# Antibody mutations against dihydroneopterin aldolase

The target is dihydroneopterin aldolase from Haemophilus influenzae.

Target sequence: MDRVFIEELTVFAQIGVYDWEQQIKQKLVFDLEMAWDCKQAAETDDVVYCLNYAEVSQAIIDYVESKPFLLIERVAYEVADLLESRYQLQGLKIKLSKPKAVAQARNVGVLIVRGCLK

Starting antibody Fv, numbered sequentially along each chain: VH: EVQLVQSGAEVKKPGESLKISCKGSGYTFPKAYIGWVRQMPGKGLEWMGDIEPKFSLLTYSEKFKVQVTISADKSISTAYLQWSSLKASDTAMYYCARPGENDGKILPGILAYWGQGTLVTVSS VL: DIVMTQTPLSLSVTPGQPASISCRSSQSLQDFIGRNSLHWYLQKPGQSPQLLIYKASYRYSGVPDRFSGSGSGTDFTLKISRVEAEDVGVYYCSQSFHLKITFGQGTKVEIK

All structures and binding effects described here are computed predictions, not laboratory measurements.

## Round 1

Q: If heavy F55N + light D31N were the only changes to the starting design, would predicted binding stay the same?

A: No, it would fall sharply. Originally, heavy Phe55 rests against target Asp81 and Glu84, while light Asp31 hydrogen-bonds to target Asn52 and touches Ala54. The variant cannot be placed reliably, so its contacts explain nothing and neither mutation can be singled out. The starting design remains the parent, the best design so far.

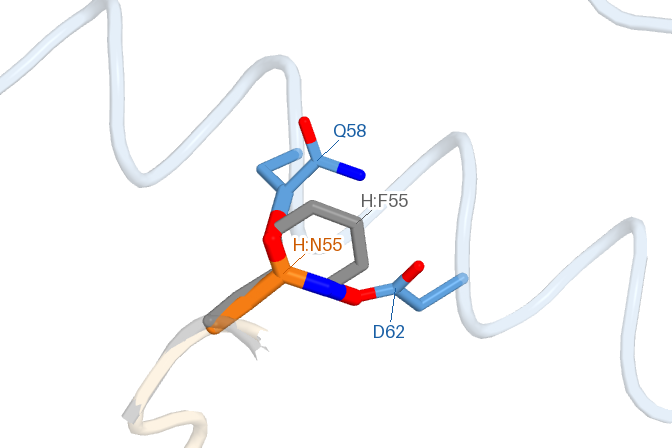
Heavy F55N near target Gln58 and Asp62, with the old binder laid onto the new pose, the old side chain gray, the new one orange and target residues blue. Throughout, dashed lines are the polar contacts of just the one model drawn; a bond that most other predictions lack is treated as absent in the text.

## Round 2

Q: Is heavy Y33R + light F32P likely to harm binding?

A: Yes, the predicted harm is severe, and the parent stays. Heavy Tyr33 lies against target Arg86 and hydrogen-bonds to it, whereas light Phe32 only grazes target Ala54. No dependable pose emerges for the variant. Facing arginines could repel, and proline could distort CDR-L1, but neither idea is tested separately.

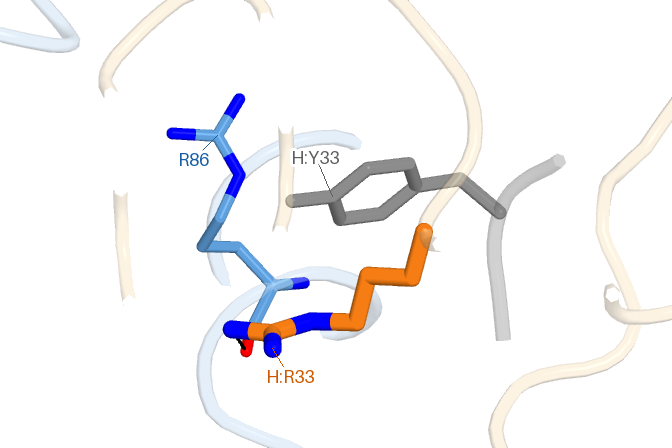
Heavy Y33R with target Arg86.

## Round 3

Q: Would heavy I106P + light R35V make a stronger or a weaker candidate?

A: Much stronger, by prediction, and it becomes the parent. In CDR-H3, heavy Pro106 loses isoleucine's backbone hydrogen bond to target Gln88 but sits against both Tyr87 and Gln88. Light Val35 keeps contact with target Val47 without arginine's bond to that backbone.

Elsewhere, light Tyr58 gains a hydrogen bond to target Asp46, and light Lys55 loses its salt bridge to target Glu55. Compact nonpolar side chains may suit both mutated sites, though the credit cannot be divided.

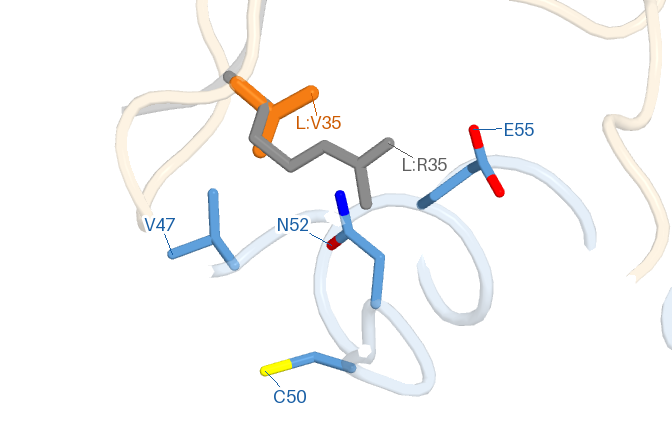
Light R35V with target Val47, Cys50, Asn52 and Glu55.

## Round 4

Q: Does light D31L do anything to binding at all?

A: Yes, it weakens predicted binding and is dropped. Leucine touches target Ala54 and Glu55 but cannot reproduce aspartate's hydrogen bond to Asn52. Nearby, light Ile33 also loses contact with target Asn52. A short polar side chain seems to suit this CDR-L1 position better than a hydrophobic one.

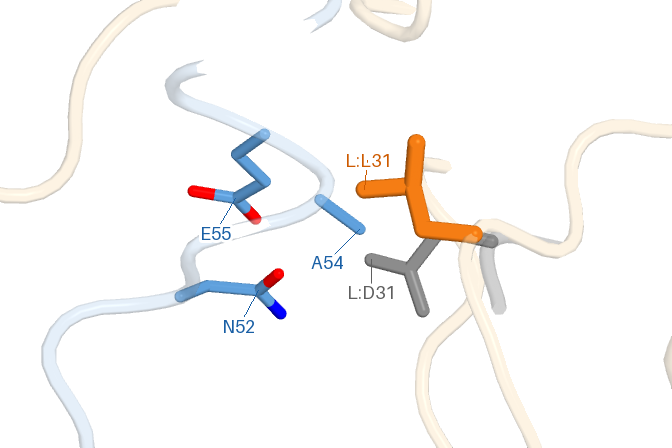
Light D31L with target Asn52, Ala54 and Glu55.

## Round 5

Q: With heavy D103K + heavy K105Y as the only differences from the parent, would binding remain the same?

A: Yes, roughly, in the prediction. Heavy residue 103 moves its hydrogen bond from target Gln40 to Tyr49. Heavy Tyr105 keeps lysine's contact with target Trp36 and also reaches Gln40 and Tyr49. Light Tyr58 loses its bond to target Asp46, which may offset these additions. The parent stays.

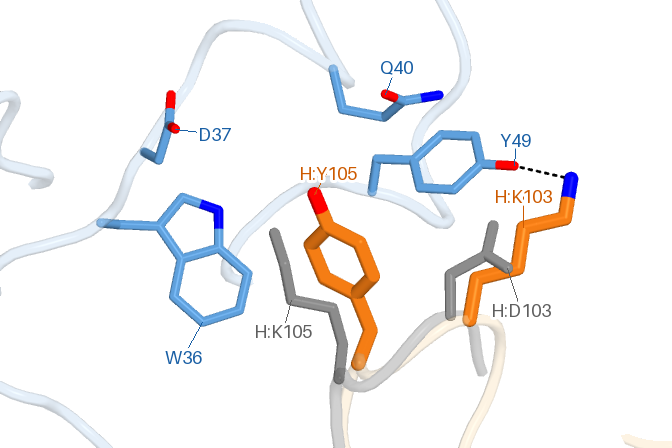
Heavy D103K + heavy K105Y with target Trp36, Asp37, Gln40 and Tyr49.

## Round 6

Q: Is heavy N102A likely to hurt binding?

A: No, it is predicted to be neutral, and it is not kept. Heavy Asn102 only brushes target Val48 and Tyr49, and alanine makes no lasting contact. Neighboring heavy Asp103 switches its hydrogen bond from target Gln40 to Tyr49. The deleted amide apparently contributes little.

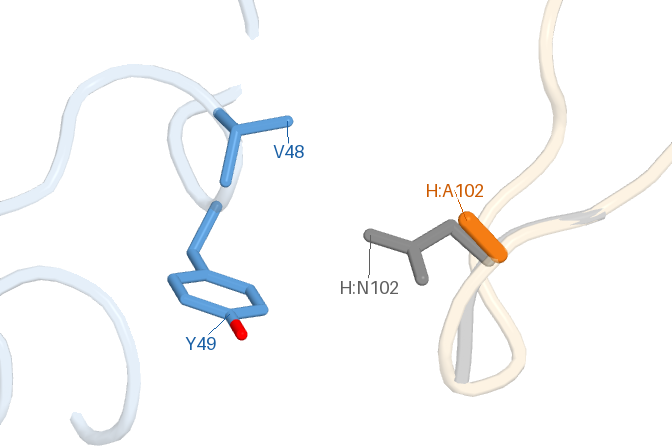
Heavy N102A with target Val48 and Tyr49.

## Round 7

Q: Would the heavy K31L variant be a stronger or a weaker binder?

A: Neither, as modelled, so the parent stands. Heavy Lys31 in CDR-H1 skims target Ser85 and Gln88. Leucine hydrogen-bonds to Gln88 through the backbone, an interaction that needs no particular side chain, which may explain the tolerance.

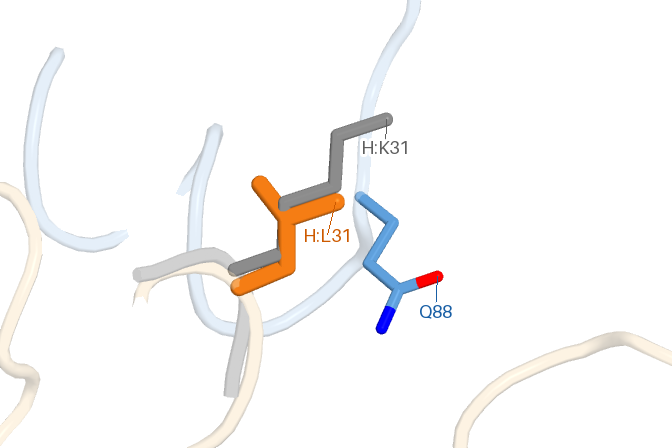
Heavy K31L with target Gln88.

## Round 8

Q: Does heavy P106M have any effect on binding?

A: Not really, the prediction is neutral, and proline stays. Methionine keeps contact with target Gln88 and exchanges Tyr87 for Arg86. Heavy Tyr33 gains a hydrogen bond to target Arg86, while heavy Glu52 loses its bond to target Ser85. Proline's rigid ring therefore seems dispensable here.

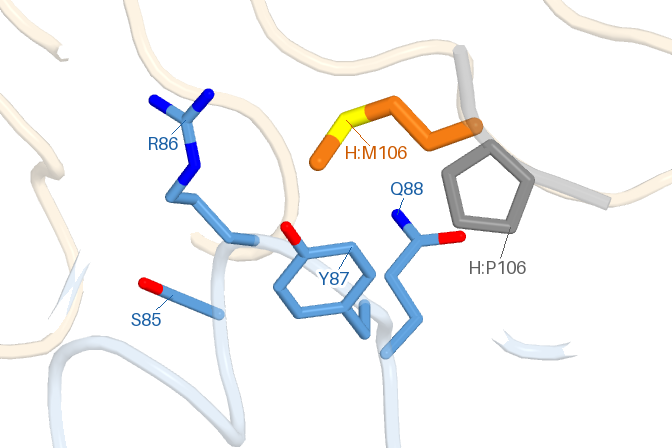
Heavy P106M with target Ser85, Arg86, Tyr87 and Gln88.

## Round 9

Q: If only heavy F55Y + light D31Y were introduced, would binding hold steady?

A: No, it is expected to decrease, and both are dropped. Heavy Tyr55 keeps the ring against target Asp81 and Glu84 and adds a hydrogen bond to Glu84. Light Tyr31 still bonds to target Asn52 and touches Ala54.

These local contacts do not explain the decline. Added bulk may shift the fit, since heavy Tyr33 loses contact with target Ser85 and heavy Pro108 with target Arg86.

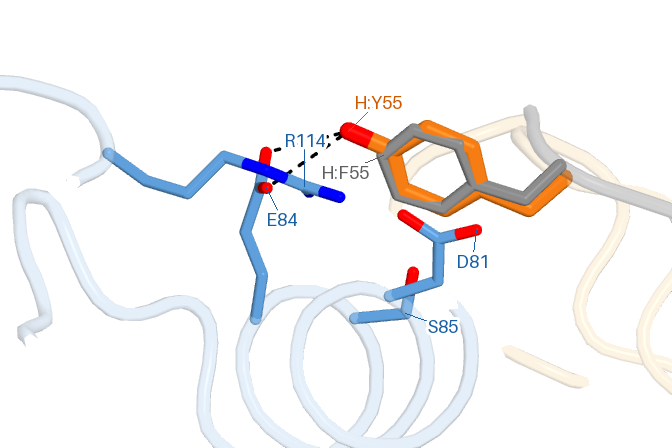
Heavy F55Y with target Asp81, Glu84, Ser85 and Arg114.

## Round 10

Q: Is light D31G + light F97N likely to damage binding?

A: Yes, the computed loss is large, so the parent stays. Glycine gives up light Asp31's hydrogen bond to target Asn52 and its contact with Ala54. In CDR-L3, asparagine fails to replace light Phe97 against target Gln58. Loosening both loops together probably undermines the light chain's hold, though their shares are unknown.

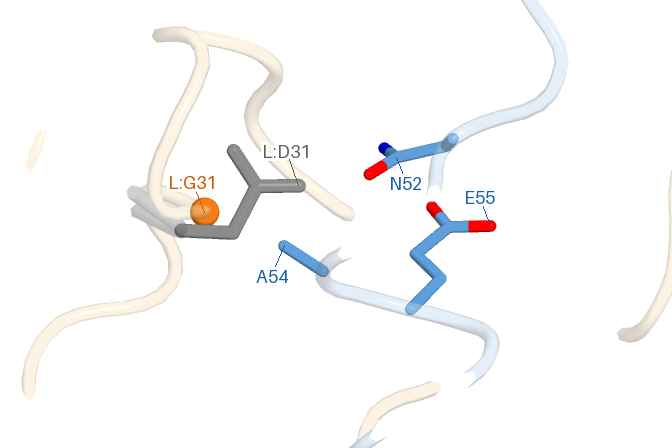
Light D31G with target Asn52, Ala54 and Glu55.

## Round 11

Q: Would heavy E52I give a stronger or a weaker candidate?

A: Stronger, according to the prediction, and it becomes the parent. Heavy Glu52 in CDR-H2 hydrogen-bonds to target Ser85. Isoleucine forfeits that bond but nestles against both Leu82 and Ser85, while heavy Lys31 gains backbone bonds to target Ser85 and Gln88. Burying a charge is costly, so a hydrophobic side chain plausibly fits better beside the target's leucine.

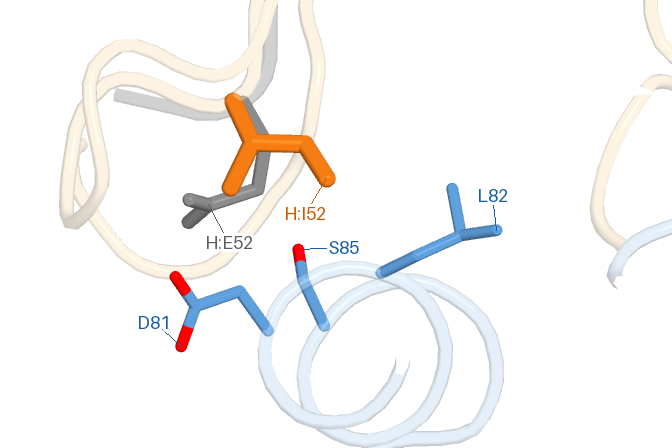
Heavy E52I with target Asp81, Leu82 and Ser85.

## Round 12

Q: Does light F32A + light F97R change binding at all?

A: Yes, it slightly strengthens predicted binding, and both are carried forward. In the parent, light Phe32 lies against target Tyr53 and Ala54, and light Phe97 against target Gln58. The alanine only grazes Ala54, and the arginine scarcely reaches Ala54 and Gln58. Thinner contacts do not explain the gain, but neither ring appears essential.

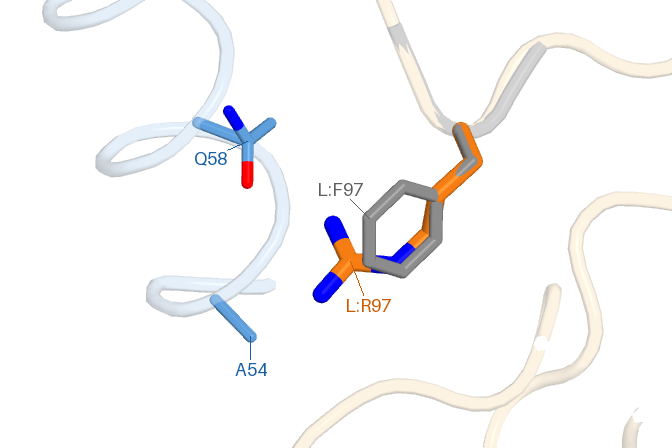
Light F97R with target Ala54 and Gln58.

## Round 13

Q: If heavy A32Y + heavy D103P alone set a variant apart from the parent, would binding be unchanged?

A: Yes, it is modelled as about equal, and the pair is not kept. Heavy Tyr32 settles against target Gln88, which alanine hardly reaches. Proline removes heavy Asp103's faint contact with target Gln40 and Tyr49. Heavy Lys105 gains hydrogen bonds to the backbone of target Val48 and Cys50, without net benefit.

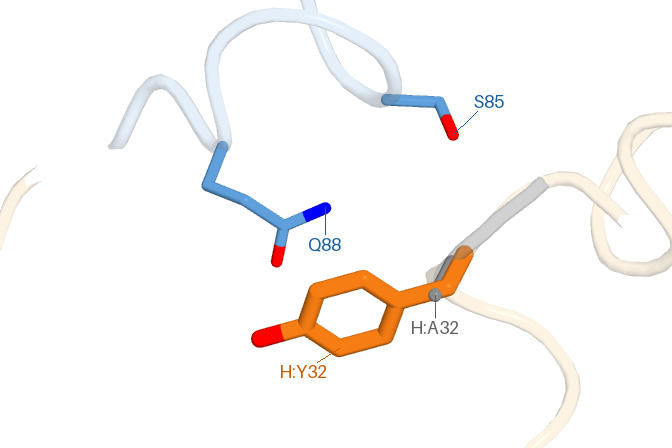
Heavy A32Y with target Ser85 and Gln88.

## Round 14

Q: Is heavy P30T + heavy A32Y likely to be harmful?

A: No, a slight benefit is predicted, making this the parent. Heavy Tyr32 again turns a glancing contact with target Gln88 into a fuller one. Heavy residue 30 has no steady target contact before or after. The ring may help, or threonine may relax CDR-H1, but neither mutation is isolated.

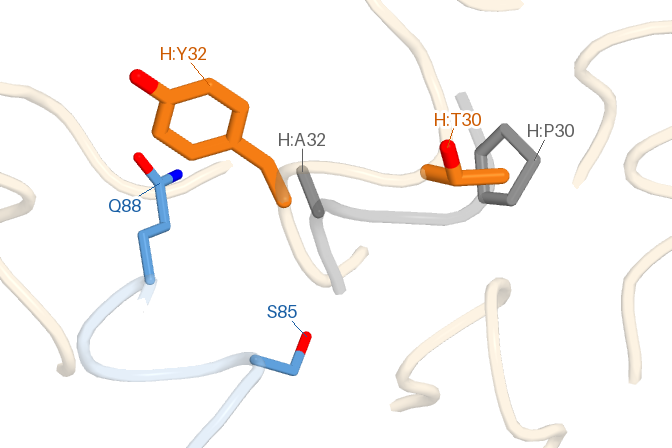
Heavy P30T + heavy A32Y with target Ser85 and Gln88.

## Round 15

Q: Would heavy N102L + light H98R bind more strongly or more weakly?

A: Neither, by prediction, and the parent stays. Heavy Leu102 meets target Val48 and Tyr49 more fully than asparagine does. Light Arg98 replaces histidine's hydrogen bond to target Asp62 with a salt bridge. Meanwhile, heavy Tyr33 and light Leu99 lose contact with target Arg86, possibly cancelling any advantage.

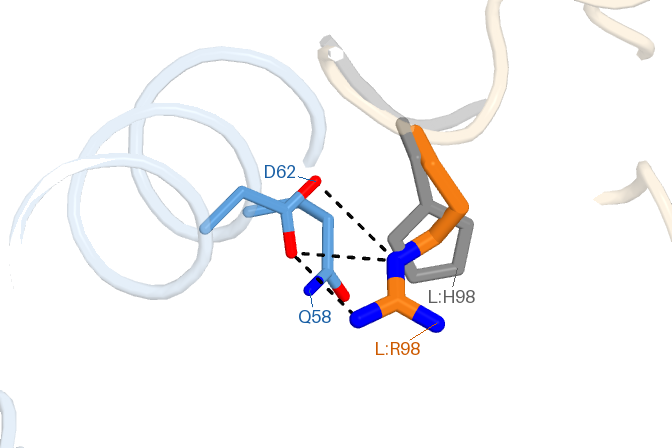
Light H98R with target Gln58 and Asp62.

## Round 16

Q: Does heavy D103T + heavy P106Y make any difference to binding?

A: Yes, computed binding weakens, so both are dropped. Threonine loses heavy Asp103's hydrogen bond to target Gln40. Heavy Tyr106 bonds to the backbone of target Arg86 but gives up proline's contact with Tyr87, and heavy Pro108 loses target Arg86. Because other changes at heavy 103 and a flexible methionine at heavy 106 are tolerated, the bulky ring is a plausible but unproven cause.

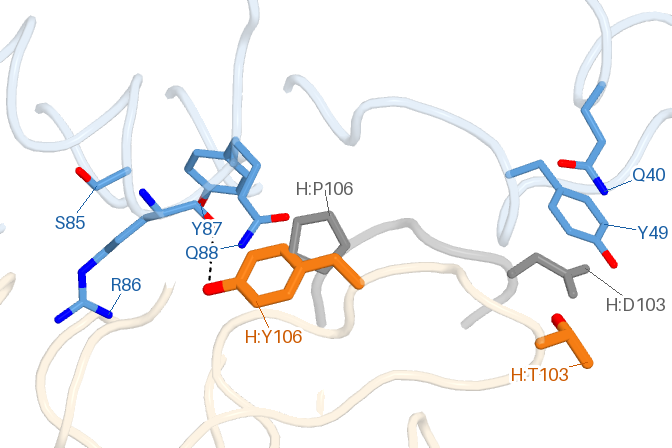
Heavy D103T + heavy P106Y with target Gln40, Tyr49 and Ser85 through Gln88.

## Round 17

Q: Were heavy F55G + heavy K105G the only changes, would binding stay as it is?

A: Yes, approximately, in the model, and the parent is retained. Heavy Gly55 keeps only a trace of contact with target Asp81, where phenylalanine covers Asp81 and Glu84. Heavy Gly105 loses target Trp36. The lost contacts do not account for a neutral result, and suggest that a side chain can touch the target while contributing little.

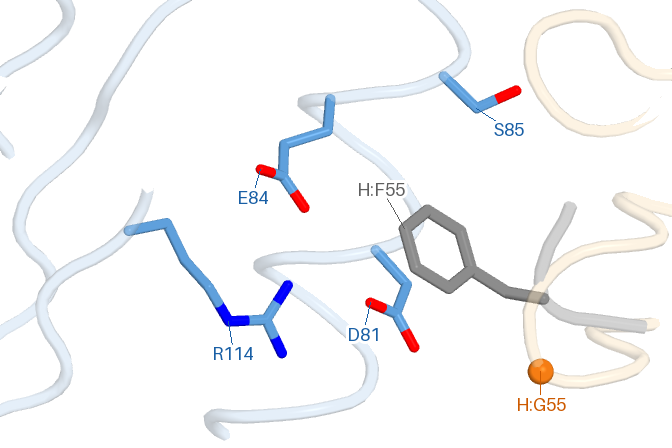
Heavy F55G with target Asp81, Glu84, Ser85 and Arg114.

## Round 18

Q: Is light I33L + light L99I likely to impair binding?

A: Yes, predicted binding drops steeply, and the parent stays. Light Ile33 originally meets target Asn52 and Tyr53, while light Leu99 sits among target Ala59, Asp62, Tyr63 and Arg86, with a backbone bond to Asp62.

The variant adopts a different pose, with light Leu33 at target Met1 and Gln90 and light Ile99 at target Arg86 and Tyr87. Leucine and isoleucine differ only in branching, so shape probably matters at one or both sites.

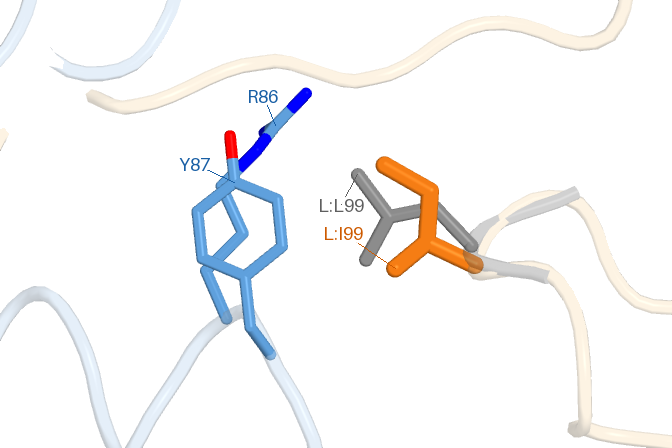
Light L99I with target Arg86 and Tyr87, the old binder laid onto the new pose.

## The final design and what the target favors

The best design comes from round 14 and is predicted to bind far better than the start. It carries heavy P30T + A32Y + E52I + I106P and light F32A + R35V + F97R.

Final sequence: VH: EVQLVQSGAEVKKPGESLKISCKGSGYTFTKYYIGWVRQMPGKGLEWMGDIIPKFSLLTYSEKFKVQVTISADKSISTAYLQWSSLKASDTAMYYCARPGENDGKPLPGILAYWGQGTLVTVSS VL: DIVMTQTPLSLSVTPGQPASISCRSSQSLQDAIGVNSLHWYLQKPGQSPQLLIYKASYRYSGVPDRFSGSGSGTDFTLKISRVEAEDVGVYYCSQSRHLKITFGQGTKVEIK

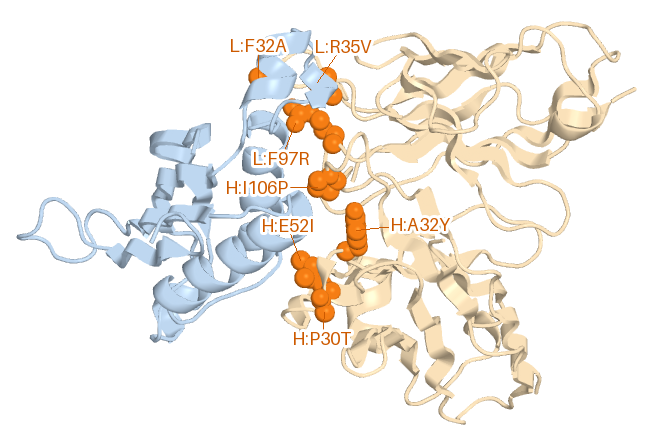
The final complex, with the target pale blue, the binder pale orange and side chains that differ from the start as orange spheres.

On the heavy chain, the predictions favor nonpolar and aromatic side chains along target Leu82 to Gln88. The clearest case is heavy Ile52, which outperforms glutamate as a single change. Heavy Tyr32, Tyr33, Leu57, Pro106 and Pro108 also cover this stretch, and methionine serves about as well at 106.

On the light chain, they favor the short, polar Asp31 against target Asn52, since every variant replacing it fares worse. Light Ile33, Val35 and Leu99 supply aliphatic contacts, and light 98 offers histidine or arginine to target Asp62. Heavy 31, 102, 103 and 105 appear more forgiving.

The predictions argue against replacing light Asp31 and, on the weaker evidence of paired mutations, against arginine at heavy 33, tyrosine at heavy 106 and altered branching at light 33 and 99. They favor preserving the overall fit above adding a hydrogen bond or salt bridge for its own sake.